Student: What is the target?

Tutor: A bacterial DUF1330 domain-containing protein, or possibly one domain of it.

Student: The target sequence is: MAHIDPEREAWEAFKSLPRDQPIHMLNLIRLKPKAEYPEGHPDHGKDLTGLDAYRAYGRTTAPIFKRLGGRQVWAGKPQVMVTGPQSEAWDLAFIAEYPNADAFIAMVRDPEYRELVQHRTAGVADSRLLRLSPLEPGEGFGE

The starting binder, a nanobody, is: QVQLQESGGGLVQPGGSLRLSCAASGTDSIIGFMGWYRQAPGKERELVASITSYGDTYYAESVEGRFTISRDNVKNTLYLQMNSLKPEDTAMYYCRDHFDDSWGQGTQVTVSS

Predicted complex (target, then binder):
Amino acid sequence: MAHIDPEREAWEAFKSLPRDQPIHMLNLIRLKPKAEYPEGHPDHGKDLTGLDAYRAYGRTTAPIFKRLGGRQVWAGKPQVMVTGPQSEAWDLAFIAEYPNADAFIAMVRDPEYRELVQHRTAGVADSRLLRLSPLEPGEGFGE
Amino acid sequence: QVQLQESGGGLVQPGGSLRLSCAASGTDSIIGFMGWYRQAPGKERELVASITSYGDTYYAESVEGRFTISRDNVKNTLYLQMNSLKPEDTAMYYCRDHFDDSWGQGTQVTVSS
Repeated sequence: MAHIDPEREAWEAFKSLPRDQPIHMLNLIRLKPKAEYPEGHPDHGKDLTGLDAYRAYGRTTAPIFKRLGGRQVWAGKPQVMVTGPQSEAWDLAFIAEYPNADAFIAMVRDPEYRELVQHRTAGVADSRLLRLSPLEPGEGFGE
Repeated sequence: QVQLQESGGGLVQPGGSLRLSCAASGTDSIIGFMGWYRQAPGKERELVASITSYGDTYYAESVEGRFTISRDNVKNTLYLQMNSLKPEDTAMYYCRDHFDDSWGQGTQVTVSS
């Protein structure tokens, strides 16, 4: 089963957690080899890959993201799942930081963002979005 | 930056086969999300096939069932196996690394009776 958008129960749980503290949003993205835009979208029928679409999403939403205080704090290029289901594989991995949960909520409710998110929908085959509380890196979890 | 070098093009009769290679080199030499494109004279460049970092593939309808895209991560090389070639497949073929938005210089495929 593909996971593209927040599920209702998870979204309510997200909103019920503290909303005035910095959050990290861990993203794992599996891309479509060919982008799928709906009829009527300007990019419908173009020879665009899922990565082309995802980059259009990132480029066009960047002003909203930055205006709300968002920044990418980590990125990696997935290579191999060393432990886990072999059917679970990712093309992109990154962590975005928001100054608080309200900033993330404001972004996803922004009318311009709602239009631009069509690029993400066109390019993403599966995804994970995990809310984390930031921790100071150190000696790990054995302290 | 990744540098891409295509090879394997040439002249072939209809019904024949060719295997194109795209060797990648550079600081980030591990290829991931890749594509093959072609451009025939007087036409726009078109996406022929793509492969994601995980190995999901797409083929244009005109080549599906005849062409196979594959990747060898040890050799850092992208391939396009082209079978049952038709005169309509005549074009300059380019590989593209989608992460870097880098293109090779192309290799000519000519299918003529």

Where does it sit?

Tutor: Across the target's Arg30 to Lys34 and Asp47 to Arg55 stretches, reaching Lys77, Ala89, Asp91 and Leu92. Numbering runs sequentially along each chain, without an antibody scheme. All structures and binding outcomes here are predictions, with no measurements behind them.

Student: In CDR2, the binder's Asp56 forms a salt bridge with target Arg30 and rests on Pro33. After D56R, does it bind more or less avidly?

Tutor: Less avidly, the prediction says, so the parent sequence stands. Arg56 still rests on Pro33, but reversing the charge removes the salt bridge, a likely cost in this setting.

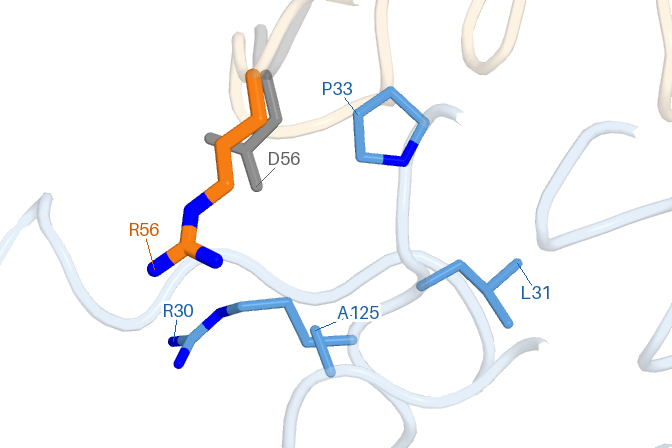
D56R near target Arg30, Leu31, Pro33 and Ala125, with the old side chain gray, the new one orange and target residues blue. Dashes in these pictures mark polar contacts in a single prediction; the discussion ignores those that don't recur across predictions.

Student: Asp100 in CDR3 only grazes target Arg55. Does the D100S mutant retain, exceed or fall short of the parent's binding?

Tutor: It is predicted to exceed it, and becomes the parent sequence. Ser100 also just grazes Arg55, so the contacts don't explain the gain.

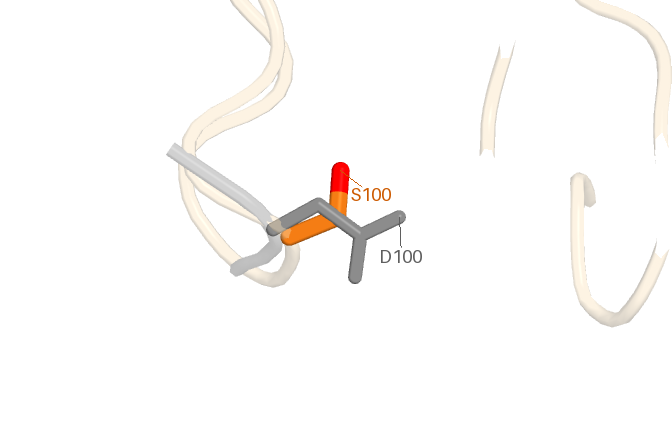
D100S, with no target residue close enough to draw.

Student: In CDR2, Ser50 hydrogen-bonds to the target's Pro33 backbone, Tyr54 lies against Ala89, and Tyr58 against Pro33 and Lys34. Would S50H+Y54F+Y58P make the binder better?

Tutor: Probably not; it looks far worse, with no reliable modelled complex. Histidine may crowd position 50 and proline may distort the backbone, but the swaps can't be separated.

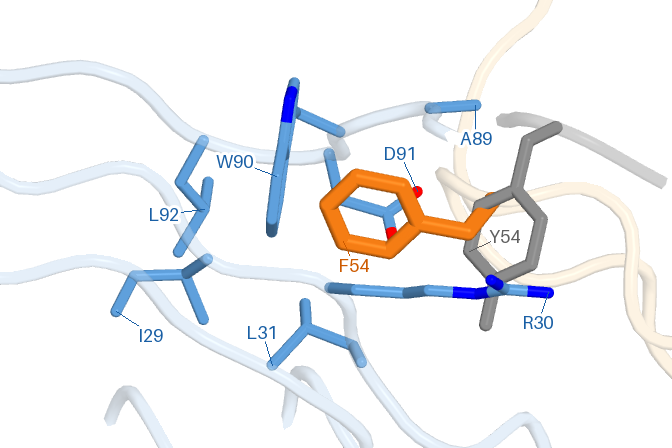
Y54F overlaid on the parent's pose, near target Arg30, Leu31, Ala89 and Asp91.

Student: Ser53 in CDR2 nestles against target Asp91, hydrogen-bonding through both backbone and side chain. Is binding tighter or weaker after S53R?

Tutor: Weaker, as computed. Arg53 leaves Asp91 for Gln79 and the backbone of Pro78 and Gln79. The binder's Ile30 loses its bond to target Lys77, and its His98 slips from Thr49 and Leu51. Arginine seems too long here, despite its complementary charge.

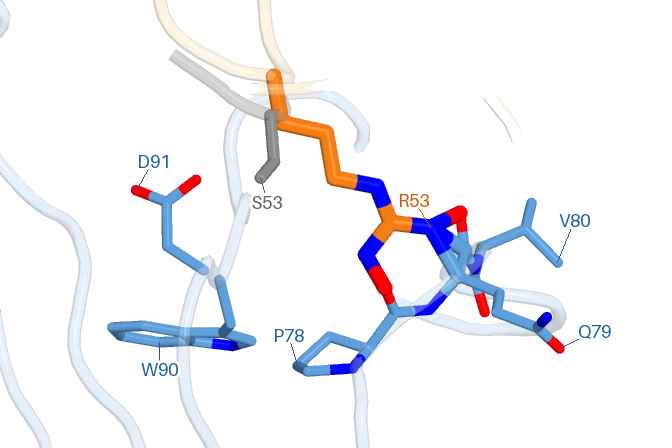
S53R near target Pro78, Gln79, Trp90 and Asp91.

Student: Phe33 in CDR1 sits among target Leu31, Pro33, Thr49 and Leu51. The binder's Thr52 touches Pro33, and its Arg96 pairs with Asp52. Does F33L+T52S+R96K match the parent?

Tutor: It falls far short in the prediction, and its placement is uncertain. Each swap is conservative, but all trim side chains that make contact, and the losses may add up.

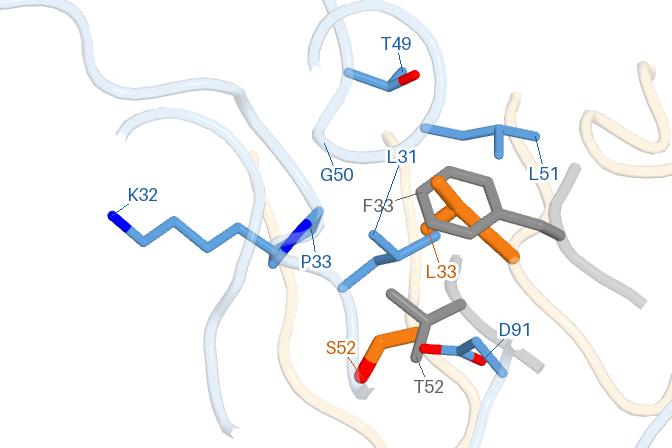
F33L+T52S near target Leu31, Pro33, Thr49 and Leu51.

Student: Ser53 holds target Asp91, while Tyr58 covers Pro33 and Lys34. Would S53E+Y58F help?

Tutor: Probably not; predicted binding is far worse, without a dependable pose. Glutamate would put extra length and negative charge beside Asp91, though the lost tyrosine hydroxyl could matter too.

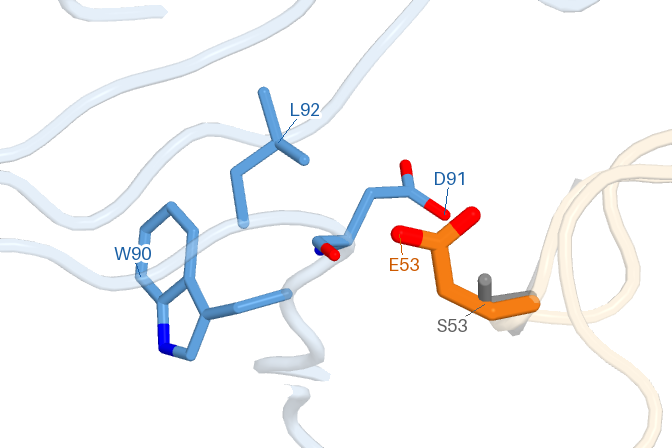
S53E overlaid on the parent's pose, near target Trp90, Asp91 and Leu92.

Student: Phe33 fills the target patch around Leu31 and Leu51, and Asp101 in CDR3 skims Arg55. After F33Y+D101L, is binding more or less avid?

Tutor: Much less avid, the modelling suggests. Tyr33 hydrogen-bonds to the target backbone at Lys32, Gly50 and Leu51, while Leu101 still skims Arg55. But the binder loses its salt bridge to Arg30, its bond to Lys77 and its packing from Leu47 onto Lys34. Accommodating the hydroxyl may shift the whole interface, though neither swap is isolated.

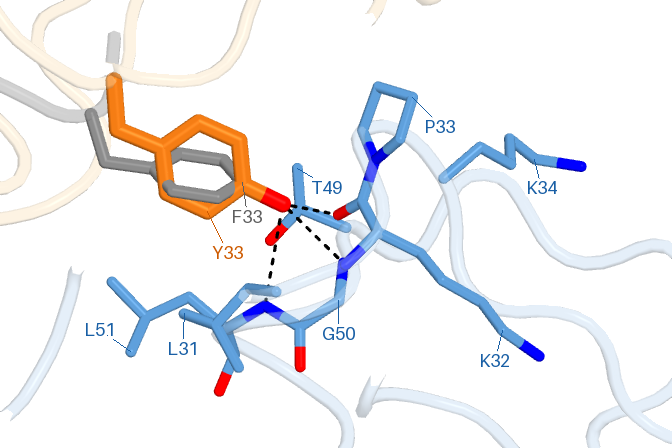
F33Y near target Leu31, Lys32, Pro33, Gly50 and Leu51.

Student: Ser50 bonds to the target's Pro33 backbone, and Thr57 in CDR2 hardly reaches that proline. Does S50D+T57E retain, exceed or fall short of the parent?

Tutor: It is expected to fall far short, and no convincing complex emerges. Aspartate is bulkier than serine and ordinarily cannot donate a hydrogen bond to a backbone carbonyl, which makes it a plausible culprit.

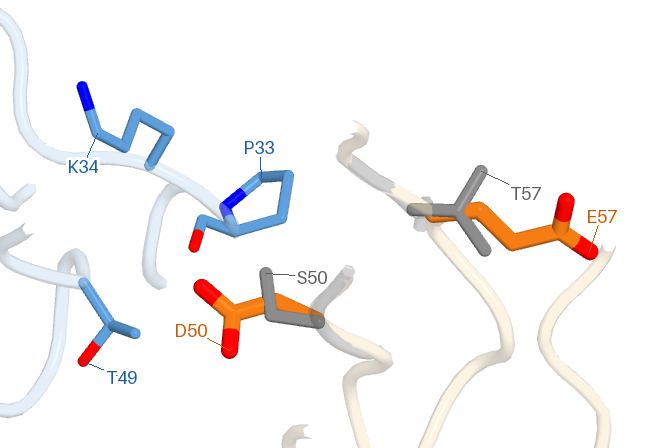
S50D+T57E overlaid on the parent's pose, near target Pro33, Lys34 and Thr49.

Student: Thr52 touches target Pro33 and Tyr54 touches Ala89. Phe99 in CDR3 leans on Lys77 and Leu92, its backbone bonding to Arg55. Would T52N+Y54R+F99Y be an improvement?

Tutor: Probably not; it looks far worse in the prediction. Tyr99 keeps those contacts, and Asn52 trades Pro33 for a bond to the Leu31 backbone. Arg54 lies against Ser87 and Arg30, where like charges may repel. The binder's Ile30 also lets go of Lys77, and its Leu47 of Lys34.

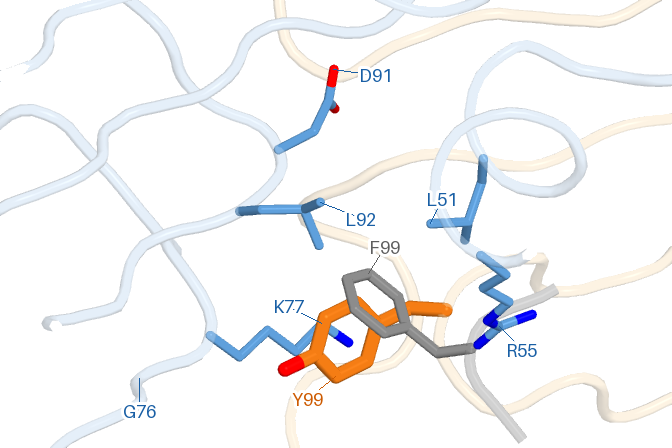
F99Y near target Leu51, Arg55, Lys77 and Leu92.

Student: Phe33, Ser50 and Asp56 all meet target Pro33, and Asp56 also pairs with Arg30. Does F33L+S50E+D56E bind more or less avidly?

Tutor: Far less avidly, by prediction, with no trustworthy pose. Shrinking the ring while lengthening both other side chains may spoil the fit around Pro33.

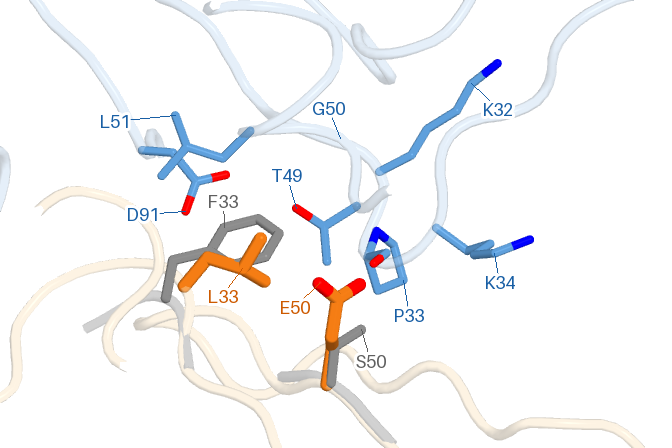
F33L+S50E overlaid on the parent's pose, near target Pro33, Lys34, Thr49 and Leu51.

Student: Asp28 in CDR1 brushes target Lys77, Ser50 bonds to Pro33, and Tyr54 rests on Ala89. How does D28S+S50T+Y54N compare with the parent?

Tutor: Its computed binding falls far short, and the pose is unresolved. Threonine keeps a hydroxyl but adds a methyl, and asparagine gives up the ring. Either could hurt, as could losing the charge near Lys77.

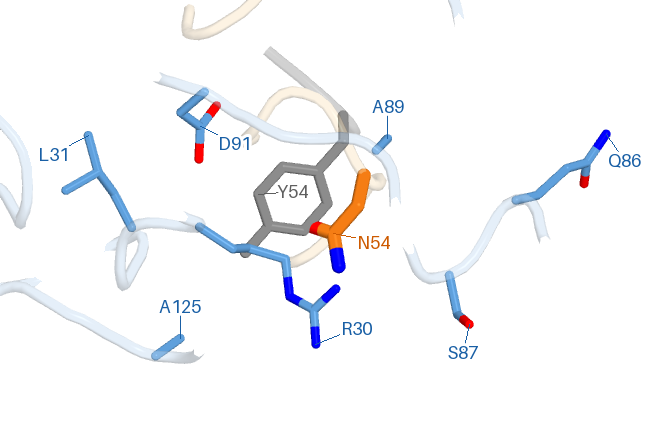
Y54N near target Arg30, Leu31, Ser87, Ala89 and Asp91.

Student: Would Y54E alone, replacing that ring against target Ala89, make the binder better?

Tutor: Probably not; it is predicted to be far worse, with no settled pose. This isolates position 54. Target Arg30 might welcome an acid, but Asp91 is nearby too, and the broad aromatic surface seems hard to replace.

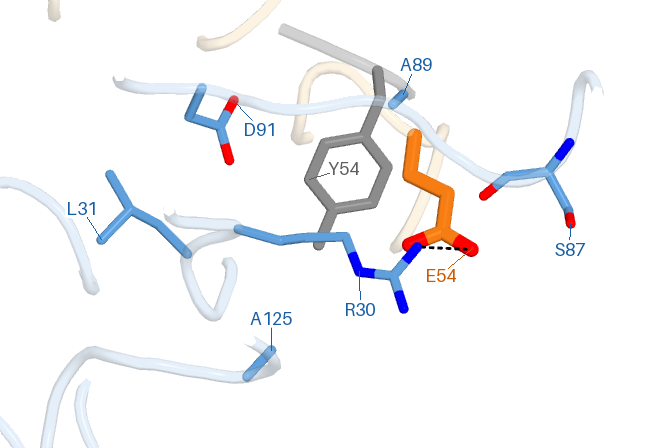
Y54E near target Arg30, Leu31, Ala89 and Asp91.

Student: The backbone of Ile30 in CDR1 bonds to target Lys77, Ser53 holds Asp91, and Asp101 skims Arg55. Is binding stronger or weaker after I30T+S53K+D101F?

Tutor: Much weaker, as modelled, and the binder can't be placed reliably. Lysine is another long side chain at 53, echoing arginine and glutamate, although the other swaps may contribute.

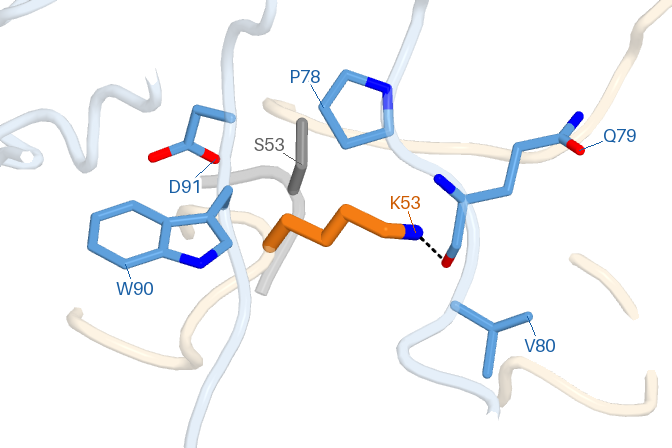
S53K near target Pro78, Gln79, Trp90 and Asp91.

Student: Thr52 rests on target Pro33, and Phe99 on Lys77 and Leu92. Does T52V+F99L retain, exceed or fall short of the parent's binding?

Tutor: It is predicted to fall far short. Val52 still touches Pro33, and Leu99 keeps Lys77 and the backbone bond to Arg55, but misses Leu92. The binder's links from Asp56 to Arg30 and from His98 to Thr49 also go. The ring's reach may matter, or the threonine hydroxyl.

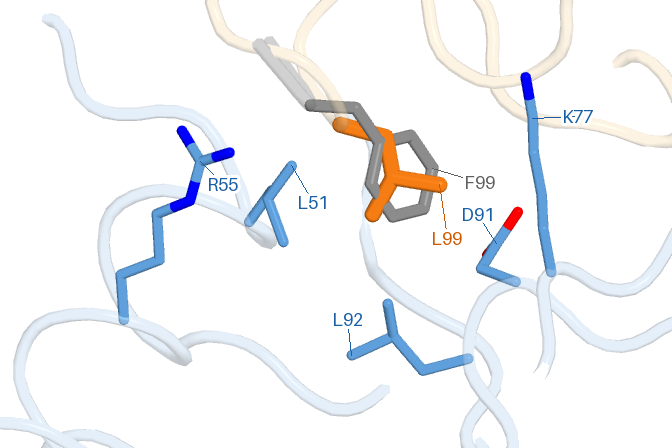
F99L near target Leu51, Arg55, Lys77 and Leu92.

Student: Phe33 covers the target's Leu31 and Leu51 patch, Asp56 pairs with Arg30, and Thr57 grazes Pro33. Would F33T+D56A+T57P improve things?

Tutor: Probably not; the prediction is far worse and gives no credible pose. Threonine would leave much of that nonpolar patch uncovered, and proline could bend CDR2.

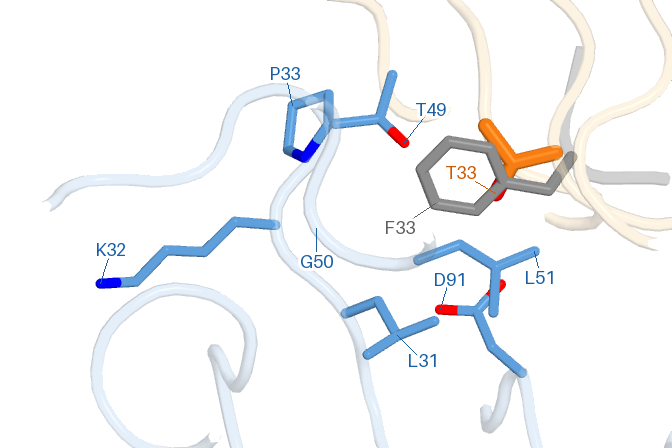
F33T overlaid on the parent's pose, near target Leu31, Pro33, Thr49 and Leu51.

Student: Ile30 bonds through its backbone to target Lys77, Ser53 holds Asp91, and Asp56 pairs with Arg30. After I30S+S53A+D56R, is binding more or less avid?

Tutor: More avid, the prediction says, and this becomes the parent sequence. Ser30 keeps Lys77 and adds a hydrogen bond and packing with Gln79. Ala53 stays against Asp91 with its backbone bond intact, so the hydroxyl looks dispensable. The binder's Asp28 gains a backbone bond to Lys77, and its Tyr54 reaches Leu31.

Arg56 again touches Pro33 without a salt bridge. Since that swap alone is unfavorable, the smaller residues at 30 and 53 may outweigh it by letting the loops settle closer.

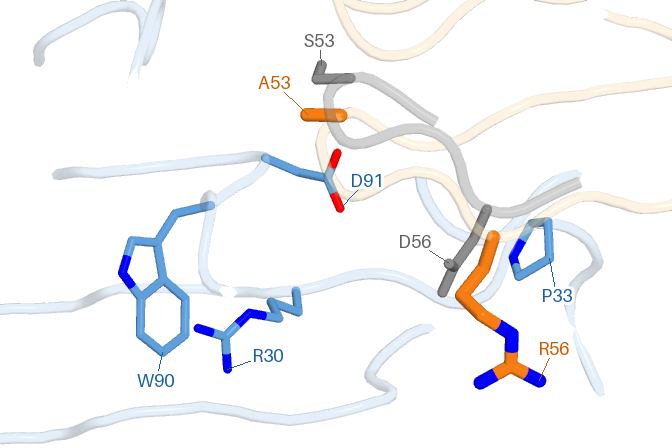
S53A+D56R near target Arg30, Pro33, Trp90 and Asp91.

Student: Ser50 still bonds to the target's Pro33 backbone. How does S50N measure up to this parent?

Tutor: Its predicted binding falls far short. Asn50 keeps the bond and packs against Pro33, while the binder's Tyr58 gains a bond to Lys34 and its Phe99 reaches Leu51. But CDR1 loses the bonds from Asp28 to Lys77 and from Ser30 to Gln79, and Phe33 leaves Lys32. Even modest extra bulk here seems to displace the binder.

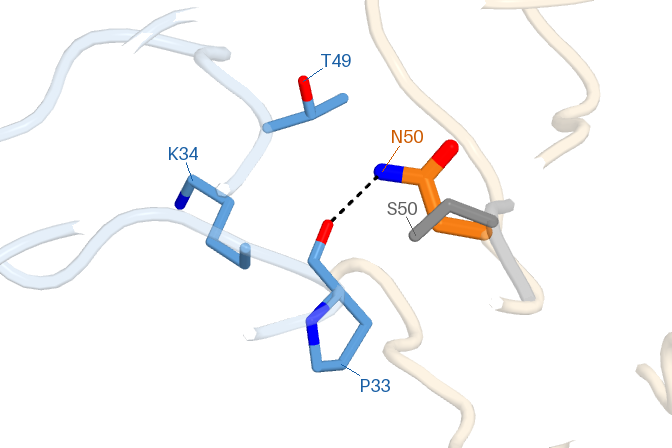
S50N near target Pro33, Lys34 and Thr49.

Student: His98 in CDR3 hydrogen-bonds to target Thr49, lies against it and Leu51, and bonds through its backbone to Arg55, which Asp101 only skims. Would H98Q+D101E make the binder better?

Tutor: Probably, yes; predicted binding improves, and both swaps are kept. Gln98 preserves the histidine's contacts, while Glu101 packs against Arg55 and forms a salt bridge with it. The binder's Phe33 loses touch with Lys32. Glutamate's extra reach is a plausible reason for the gain, though neither swap is isolated.

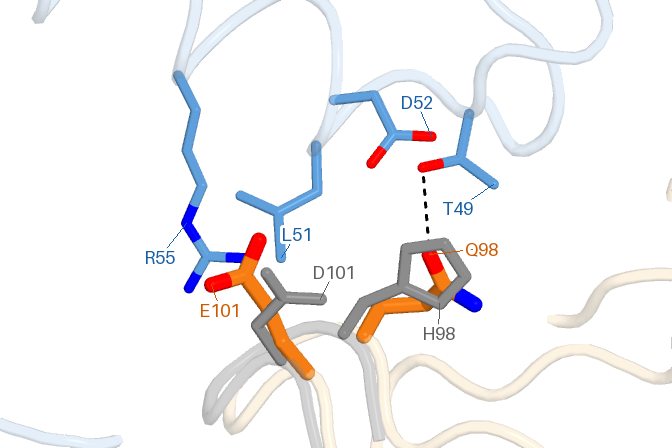
H98Q+D101E near target Thr49, Leu51, Asp52 and Arg55.

Student: Which design is best overall?

Tutor: The one carrying I30S+S53A+D56R+H98Q+D100S+D101E, with far better predicted binding than the start and a confidently modelled interface.

Its sequence is: QVQLQESGGGLVQPGGSLRLSCAASGTDSSIGFMGWYRQAPGKERELVASITAYGRTYYAESVEGRFTISRDNVKNTLYLQMNSLKPEDTAMYYCRDQFSESWGQGTQVTVSS

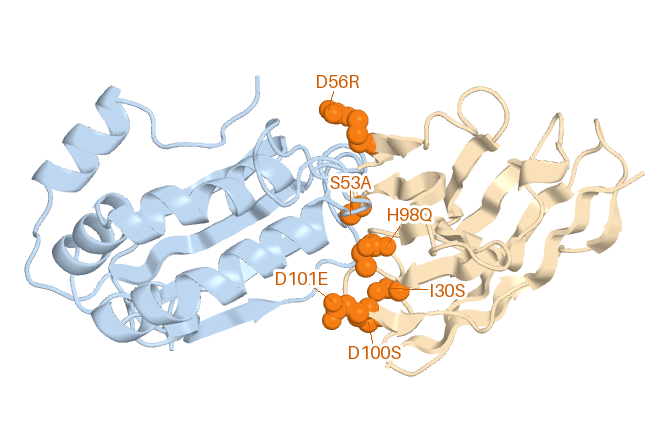
The whole final complex, with the target pale blue, the binder pale orange and side chains that differ from the start as orange spheres.

Student: So what does this target want from a binder?

Tutor: The predictions favor aromatic cover: binder Phe33 over target Leu31, Pro33, Thr49 and Leu51, Tyr54 between Arg30 and Ala89, Tyr58 on Pro33 and Lys34, and Phe99 on Lys77 and Leu92. Only Tyr54 has support from a single swap.

They favor small side chains in the binder's tight spots, with serine at 50 bonding to the Pro33 backbone and alanine or serine at 53 against Asp91. Around these, the best design uses polar partners: its Asp28 and Ser30 for target Lys77 and Gln79, Arg96 for Asp52, Gln98 for Thr49, and Glu101 for Arg55. The salt bridge to Arg30 can be spared in the right company.

They disfavor enlarging position 50, long charged residues at 53, and trading away the aromatic rings. A new hydrogen bond is a poor bargain when it appears to cost contacts elsewhere.